# Editing a minibinder against a DUF2383 domain

The binder covered a largely helical surface of a DUF2383 domain-containing protein from Cytophagales, where aromatic and aliphatic side chains lay among charged ones. It was a 78-residue minibinder that met this surface mainly through its first and third helices.

Target sequence: MEAKATQALVNELIETLKDGQKGYAEAMTDVEDAQLKDTFKKYAAQRASYITELEDQMFKLDLKPDEESSITGTVHRAWINLKGALTSKDNKSILSECERGEDYAKTAYQTALKAQDLPGTLKTVIEKQYQGVQEAHNNIRAMRDSAK

Starting binder sequence: SDIEDRLAKLDKMYRAIMRDLRMMRRRIISKAEMLRLIRQNKRLVKRQLKKNKGKYAKVLRVWLKALKKRLKKVENED

All structures and changes in binding described here were computed, and none was measured. In each round a script edited the running best, initially the starting design. Edited residues are always the binder's, and the partners they touch are the target's.

Round 1. Valine 59, which packed from helix 3 against the target's Ala78 and Leu82, was changed to alanine. According to the prediction, the variant bound about as well as the running best, which was retained. Alanine kept only the Leu82 contact, suggesting that this position's packing on Ala78 mattered little.

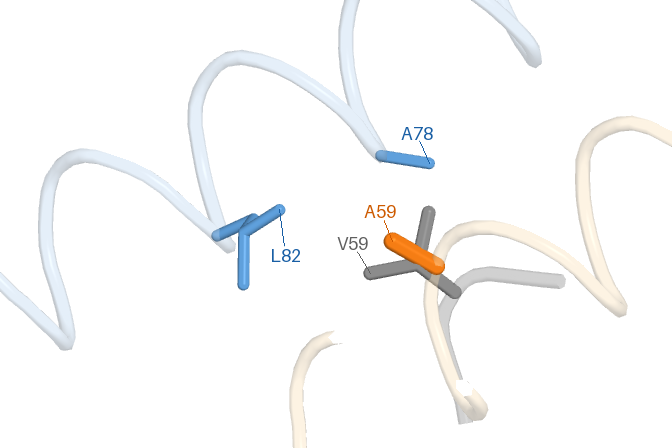
Valine 59 to alanine beside Ala78 and Leu82, with the old side chain gray, the new one orange and target residues blue. Only one of the repeated predictions is pictured each time, with dashes for its possible hydrogen bonds; the description keeps to bonds found in a majority of the models.

Round 2. Arginine 22 was changed to phenylalanine and isoleucine 28 to leucine. In helix 1, Arg22 had packed on Tyr104 and formed a salt bridge with Glu12; Ile28, in a loop, had no steady partner. Judged against the running best, the pair conferred little change in predicted binding and was set aside. Phe22 packed on Glu12, Ala108 and Thr111, while Leu28 grazed Thr111. The new packing may have offset the lost charge pairing.

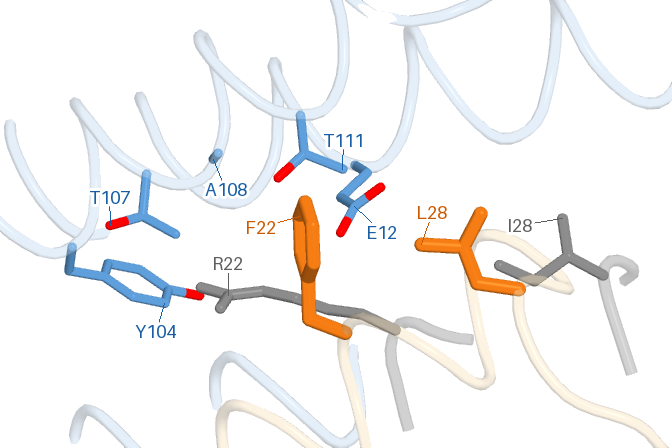
Arginine 22 to phenylalanine and isoleucine 28 to leucine, with Glu12, Tyr104, Ala108 and Thr111.

Round 3. Late in helix 1, arginine 25 was changed to serine and arginine 26 to isoleucine. Arg25 had formed salt bridges with Glu15 and Asp66 and a hydrogen bond to the Asn11 backbone; Arg26 had paired with Glu12 and touched Thr111. The variant was a better predicted binder and became the running best. Ser25 only brushed Glu12, while Ile26 packed on Thr111, Lys114 and Ala115. Nonpolar packing perhaps served better here than salt bridges, which compete with water, though neither edit was isolated.

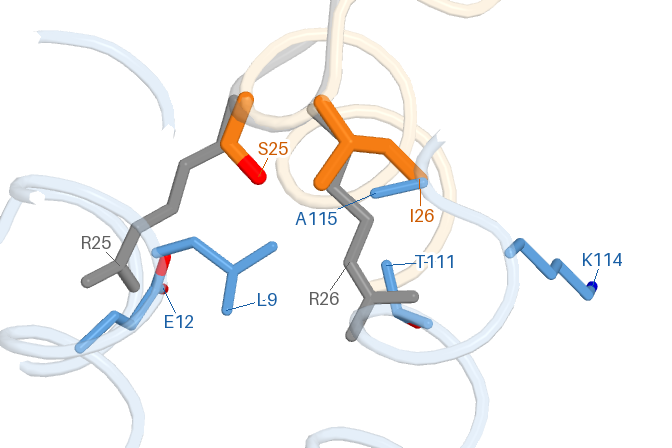
Arginine 25 to serine and arginine 26 to isoleucine near Glu12, Thr111, Lys114 and Ala115, with the old binder laid onto the new pose.

Round 4. Aspartate 11, lying against Trp79 from helix 1, was changed to leucine, and arginine 70, against Ile71 from helix 3, to valine. The sequence containing both bound more loosely in the model and was dropped. Leu11 still met Trp79, but Val70 had no lasting contact, and the binder's Arg22 lost its hydrogen bonds to Thr107 and the Tyr104 backbone. Either edit could have been responsible.

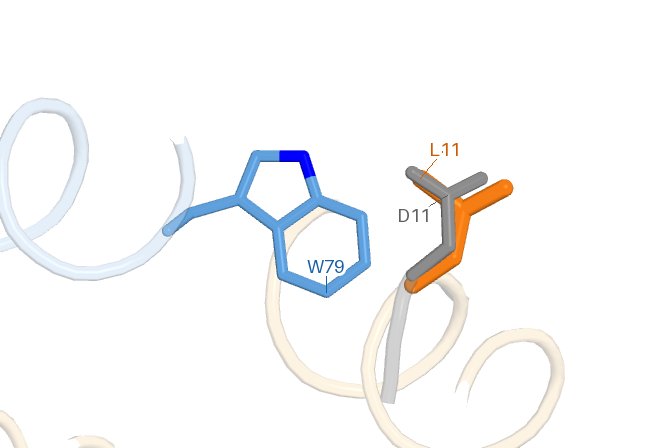
Aspartate 11 to leucine beside Trp79.

Round 5. Leucine 7, which touched Trp79 and Leu86 from helix 1, was changed to tryptophan, and aspartate 11, also on Trp79, to tyrosine. According to the prediction, this variant bound far worse than the running best and was discarded. Trp7 packed on Trp79, Leu82 and Lys83, and Tyr11 on Trp79. The large rings may have crowded the target's tryptophan despite making contact.

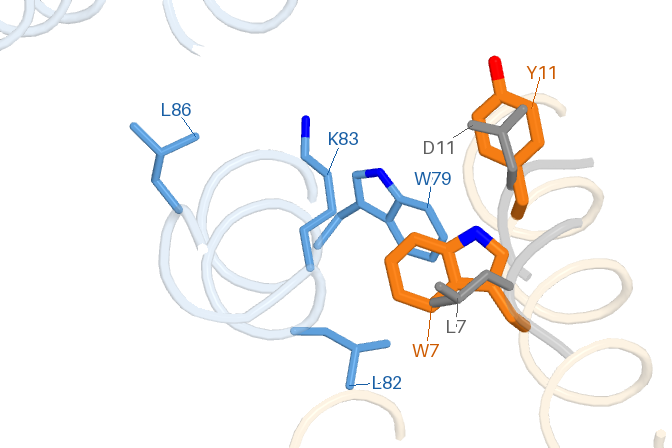
Leucine 7 to tryptophan and aspartate 11 to tyrosine, with Trp79, Leu82, Lys83 and Leu86.

Round 6. Aspartate 11, beside Trp79, was again changed to leucine, now with valine 62 to serine; Val62 had rested on Ala78 from helix 3. The pair conferred greatly diminished predicted binding and was not kept. No reliable pose emerged, so no new contacts could be assigned. Leu11 was shared with round 4, which cast suspicion on it, but a hydroxyl facing the nonpolar Ala78 could also have been costly.

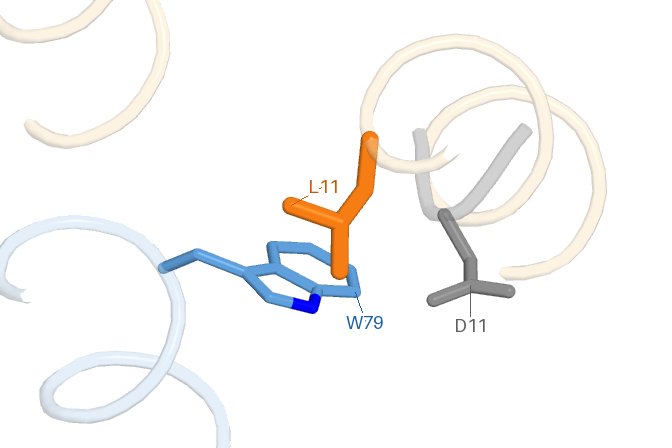
Aspartate 11 to leucine beside Trp79, with the variant laid onto the earlier design's pose.

Round 7. In helix 3, tyrosine 56, which packed on Leu82, was changed to leucine, and lysine 69, which packed on Ile71, to isoleucine. The variant was predicted to be about as good a binder as the running best, which stood. Each new residue kept its predecessor's partner, so a hydrocarbon surface seemed sufficient at both positions.

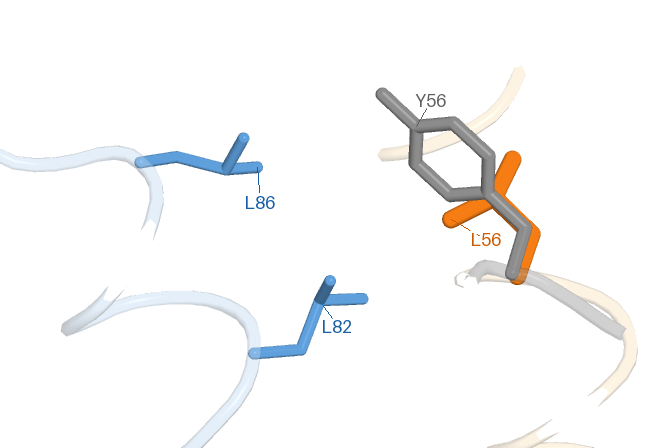
Tyrosine 56 to leucine beside Leu82 and Leu86.

Round 8. In helix 1, tyrosine 14 was changed to asparagine and arginine 22 to phenylalanine. Tyr14 had packed on Val75, His76 and Trp79 and hydrogen-bonded to His76; Arg22 had lain along Tyr104, Thr107, Ala108 and Thr111. The resulting sequence was predicted to bind more tightly and became the running best. Asn14 hydrogen-bonded to Arg100 and the Val75 backbone while still touching Trp79, and Phe22 packed on Glu12, Ala108, Thr111 and Ala112. The binder's Asp11 gained a hydrogen bond to Trp79 and a salt bridge with Arg100. This polar network was a plausible cause, although Phe22 may have contributed more here than in round 2.

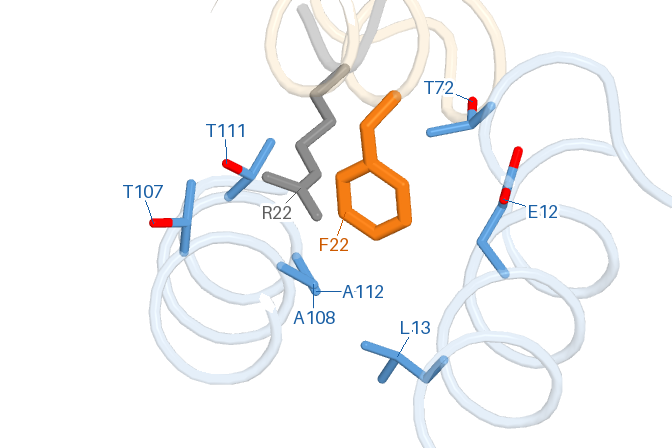
Arginine 22 to phenylalanine among Glu12, Leu13, Ala108, Thr111 and Ala112.

Round 9. Tryptophan 63, in helix 3, was changed to valine. It had packed on Val75 and Trp79 and hydrogen-bonded to the Val75 backbone. According to the prediction, the variant bound worse, and the edit was rejected. Val63 touched only Trp79, and the binder's Leu7 and Asp11 lost contact with that residue. The indole probably supplied both bulk and a hydrogen-bond donor, neither of which valine could replace.

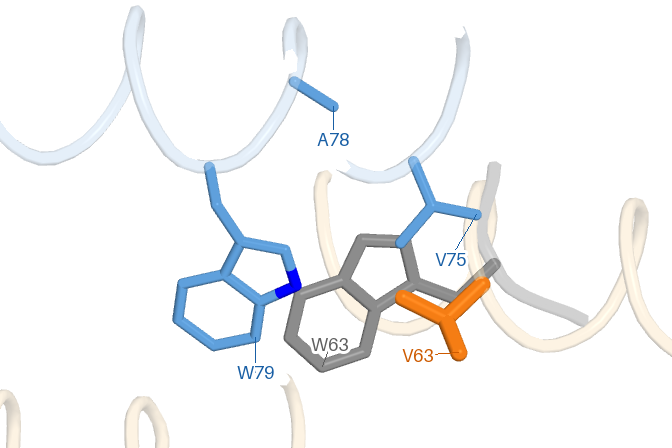
Tryptophan 63 to valine, with Val75, Ala78 and Trp79.

Round 10. Serine 25, by now hydrogen-bonded to Glu12, was changed to glycine. Judged against the running best, the edit conferred improved predicted binding and was carried forward. Gly25 made only glancing contact with Ala8 and Glu12. Elsewhere in the binder, Arg27 reached Ala8, Arg70 paired with Glu12, and Asp11 gained a backbone hydrogen bond with Arg100. Removing the side chain may have let the end of helix 1 settle closer and freed Glu12 for another partner.

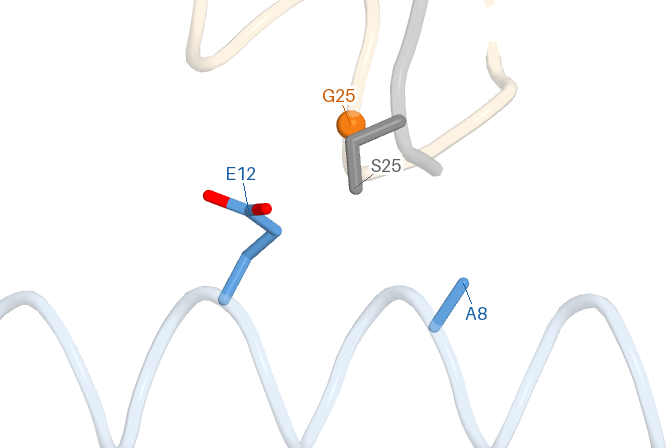
Serine 25 to glycine beside Ala8 and Glu12.

Round 11. Leucine 21, packed from helix 1 on Ile71, Thr72 and Val75, was changed to phenylalanine, and isoleucine 28, now on Ala115, to leucine. The variant was a much worse binder in the computation and was abandoned. Phe21 lost Thr72, Leu28 merely skimmed Thr111, and the binder's Arg70 left Ile71. The ring may have been too large for its site, though the loop edit could share the blame.

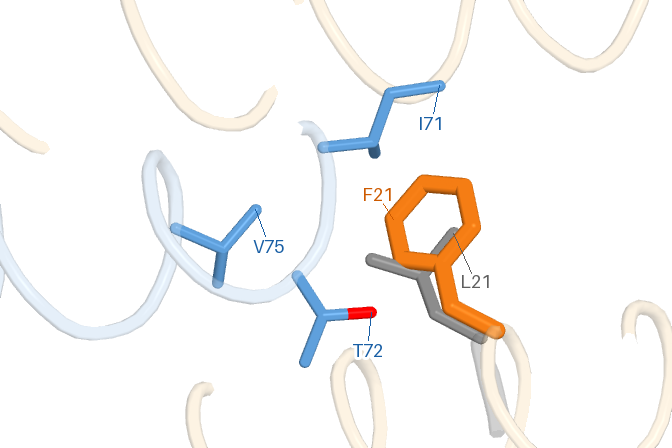
Leucine 21 to phenylalanine, with Ile71, Thr72 and Val75.

Round 12. Arginine 70, which paired with Glu12 and packed on Ile71, was changed to phenylalanine. This sequence was predicted to bind more loosely and went no further. Phe70 preserved the Ile71 contact but could form no salt bridge, and the binder's Lys73 lost its own with Asp66. Positive charge appeared useful beside these acidic residues.

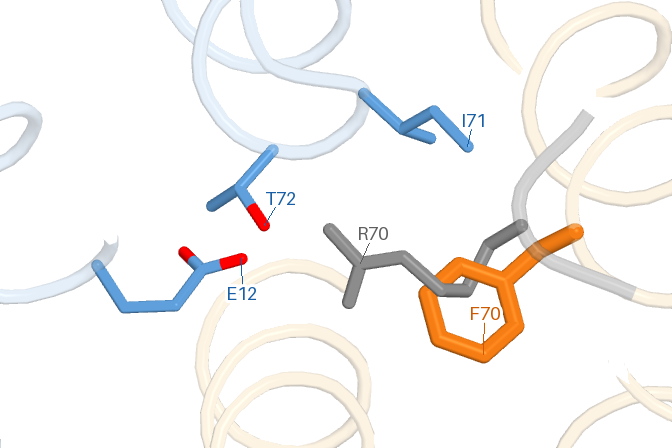
Arginine 70 to phenylalanine, with Glu12, Ile71 and Thr72.

Round 13. Asparagine 14, which touched Trp79 and hydrogen-bonded to Arg100 and the Val75 backbone, was changed to tryptophan. According to the prediction, the variant bound far worse, so asparagine stayed. Trp14 packed broadly on His76, Trp79, Ile80 and Arg100 but made neither hydrogen bond, and the binder's Asp11 lost a salt bridge with Lys83. As round 8 had hinted, a small amide seemed to suit this site better than a ring.

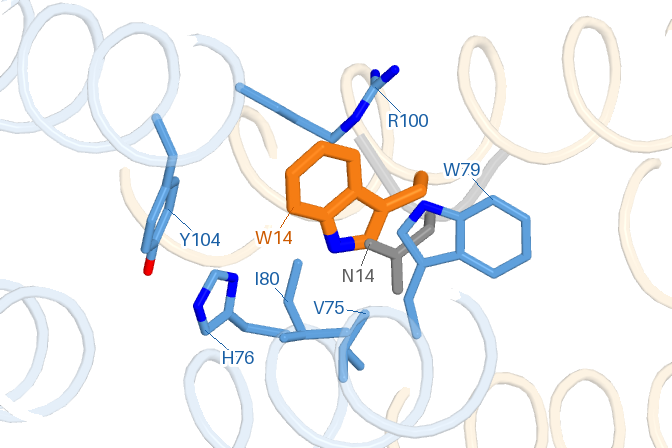
Asparagine 14 to tryptophan among Val75, His76, Trp79, Ile80 and Arg100.

Round 14. Leucine 10, which packed from helix 1 on Trp79, was changed to glutamine. The edit conferred sharply diminished predicted binding and was not adopted. Gln10 scarcely reached Trp79, and the binder's Asn14 lost its hydrogen bonds to Val75 and Arg100. The nonpolar leucine had probably helped hold the neighbouring polar contacts in place.

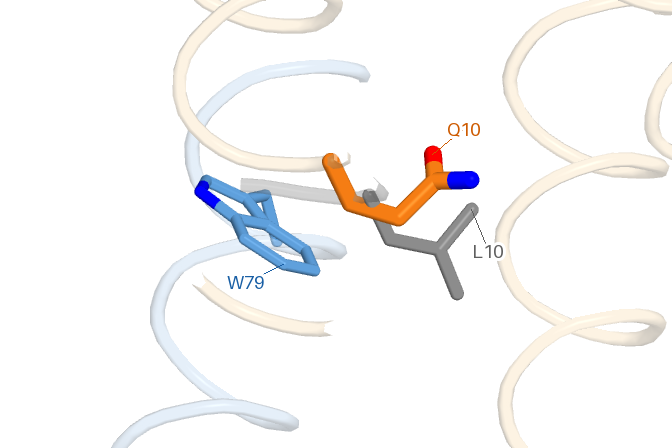
Leucine 10 to glutamine beside Trp79.

Round 15. Methionine 18, which lay in helix 1 against Thr72, His76 and Tyr104, was changed to isoleucine, and lysine 55, against Leu82, to proline. The variant was a worse predicted binder and was set aside. Ile18 exchanged Thr72 for Val75, while Pro55 kept Leu82. A stiffer, branched side chain may have fitted less well than methionine, or proline may have disturbed helix 3.

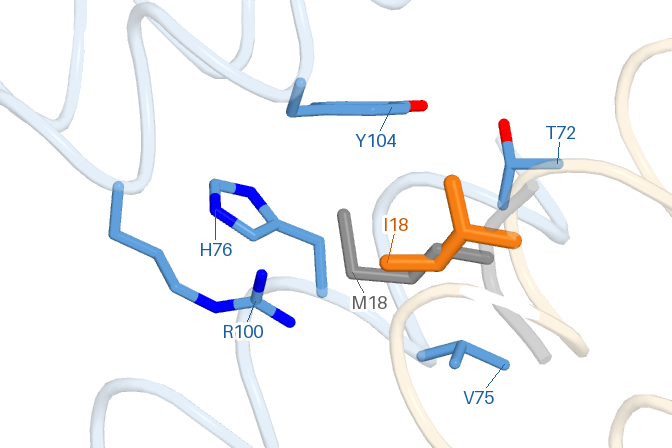
Methionine 18 to isoleucine, with Thr72, Val75, His76 and Tyr104.

Round 16. Leucine 7, resting on Trp79, was changed to phenylalanine. The modelled sequence bound far more loosely, and leucine was retained. Phe7 packed on Trp79 and Lys83, but the binder's Asp11 lost its backbone hydrogen bond with Arg100, and distant contacts with Ala8 and Asp66 disappeared. Together with round 5, this suggested that a ring here displaced the binder.

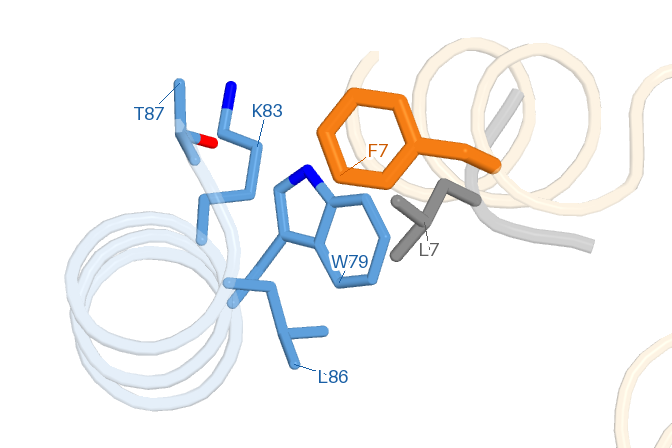
Leucine 7 to phenylalanine, with Trp79, Lys83 and Leu86.

Round 17. Aspartate 11 was changed to tryptophan and lysine 55, on Leu82, to isoleucine. Asp11 had hydrogen-bonded to Trp79 and formed salt bridges with Lys83 and Arg100. According to the prediction, the variant bound far worse and was discarded. Trp11 packed on Trp79 and Arg100 without those polar bonds, Ile55 added Leu86, and the binder's Asn14 lost its bond to Arg100. Losing the carboxylate was the likelier cause: every replacement of Asp11 accompanied weaker predicted binding, although none was made alone.

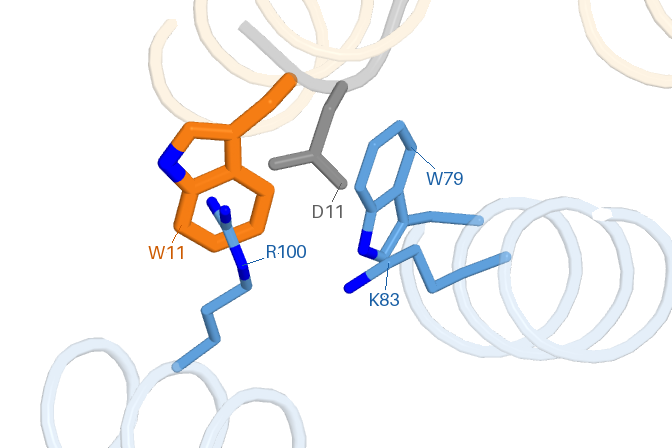
Aspartate 11 to tryptophan, with Trp79, Lys83 and Arg100.

Round 18. In the loop after helix 1, arginine 27, which touched Ala8, was changed to glycine, and isoleucine 28, which touched Ala115, to leucine. Judged against the running best, the pair conferred diminished predicted binding and was dropped. Gly27 had no steady partner, and Leu28 moved to Lys114. Lost packing or a more flexible loop might explain the result.

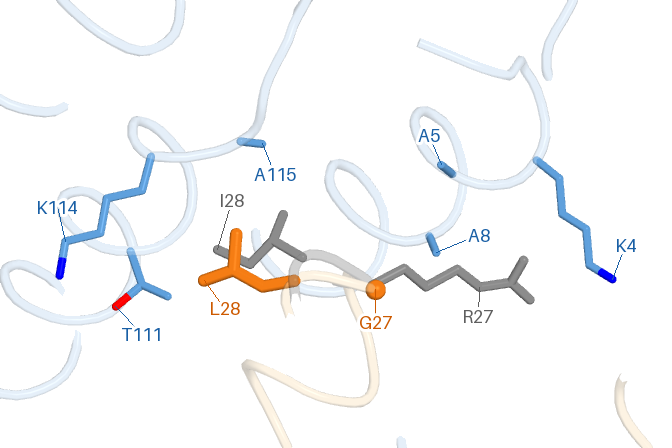
Arginine 27 to glycine and isoleucine 28 to leucine, with Ala8, Lys114 and Ala115.

The best design overall was that of round 10, which differed from the start by tyrosine 14 to asparagine, arginine 22 to phenylalanine, arginine 25 to glycine and arginine 26 to isoleucine. Its interface was modelled with confidence, and it was predicted to bind far better than the starting design.

Final binder sequence: SDIEDRLAKLDKMNRAIMRDLFMMGIRIISKAEMLRLIRQNKRLVKRQLKKNKGKYAKVLRVWLKALKKRLKKVENED

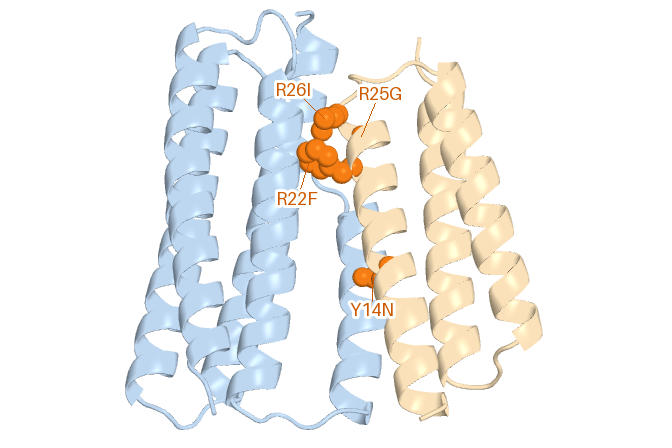
The whole final complex, with the target pale blue, the binder pale orange and side chains that differ from the start as orange spheres.

The predictions favored an interface centred on the target's Trp79, Val75 and Arg100. Around Trp79, they favored leucines at binder positions 7 and 10 and a tryptophan at 63 that also bonded to the Val75 backbone. Beside these, they favored short polar residues: aspartate at 11, facing Lys83 and Arg100, and asparagine at 14, bridging Val75 and Arg100.

Farther along, the preferred binder residues were glycine at 25, arginine at 70 to pair with the target's Glu12, and, on the evidence of paired edits, nonpolar Phe22 and Ile26 against the target's surface around Thr111. The binder's Met18, Leu21, Val62, Arg27 and Ile28 seemed worth keeping, though none was edited alone, while positions 56, 59 and 69 tolerated the aliphatic replacements tried. The predictions argued against large rings at binder positions 7 and 14, and probably 11 and 21, against a polar residue at 10 or a small one at 63, and against giving up the charge at 70.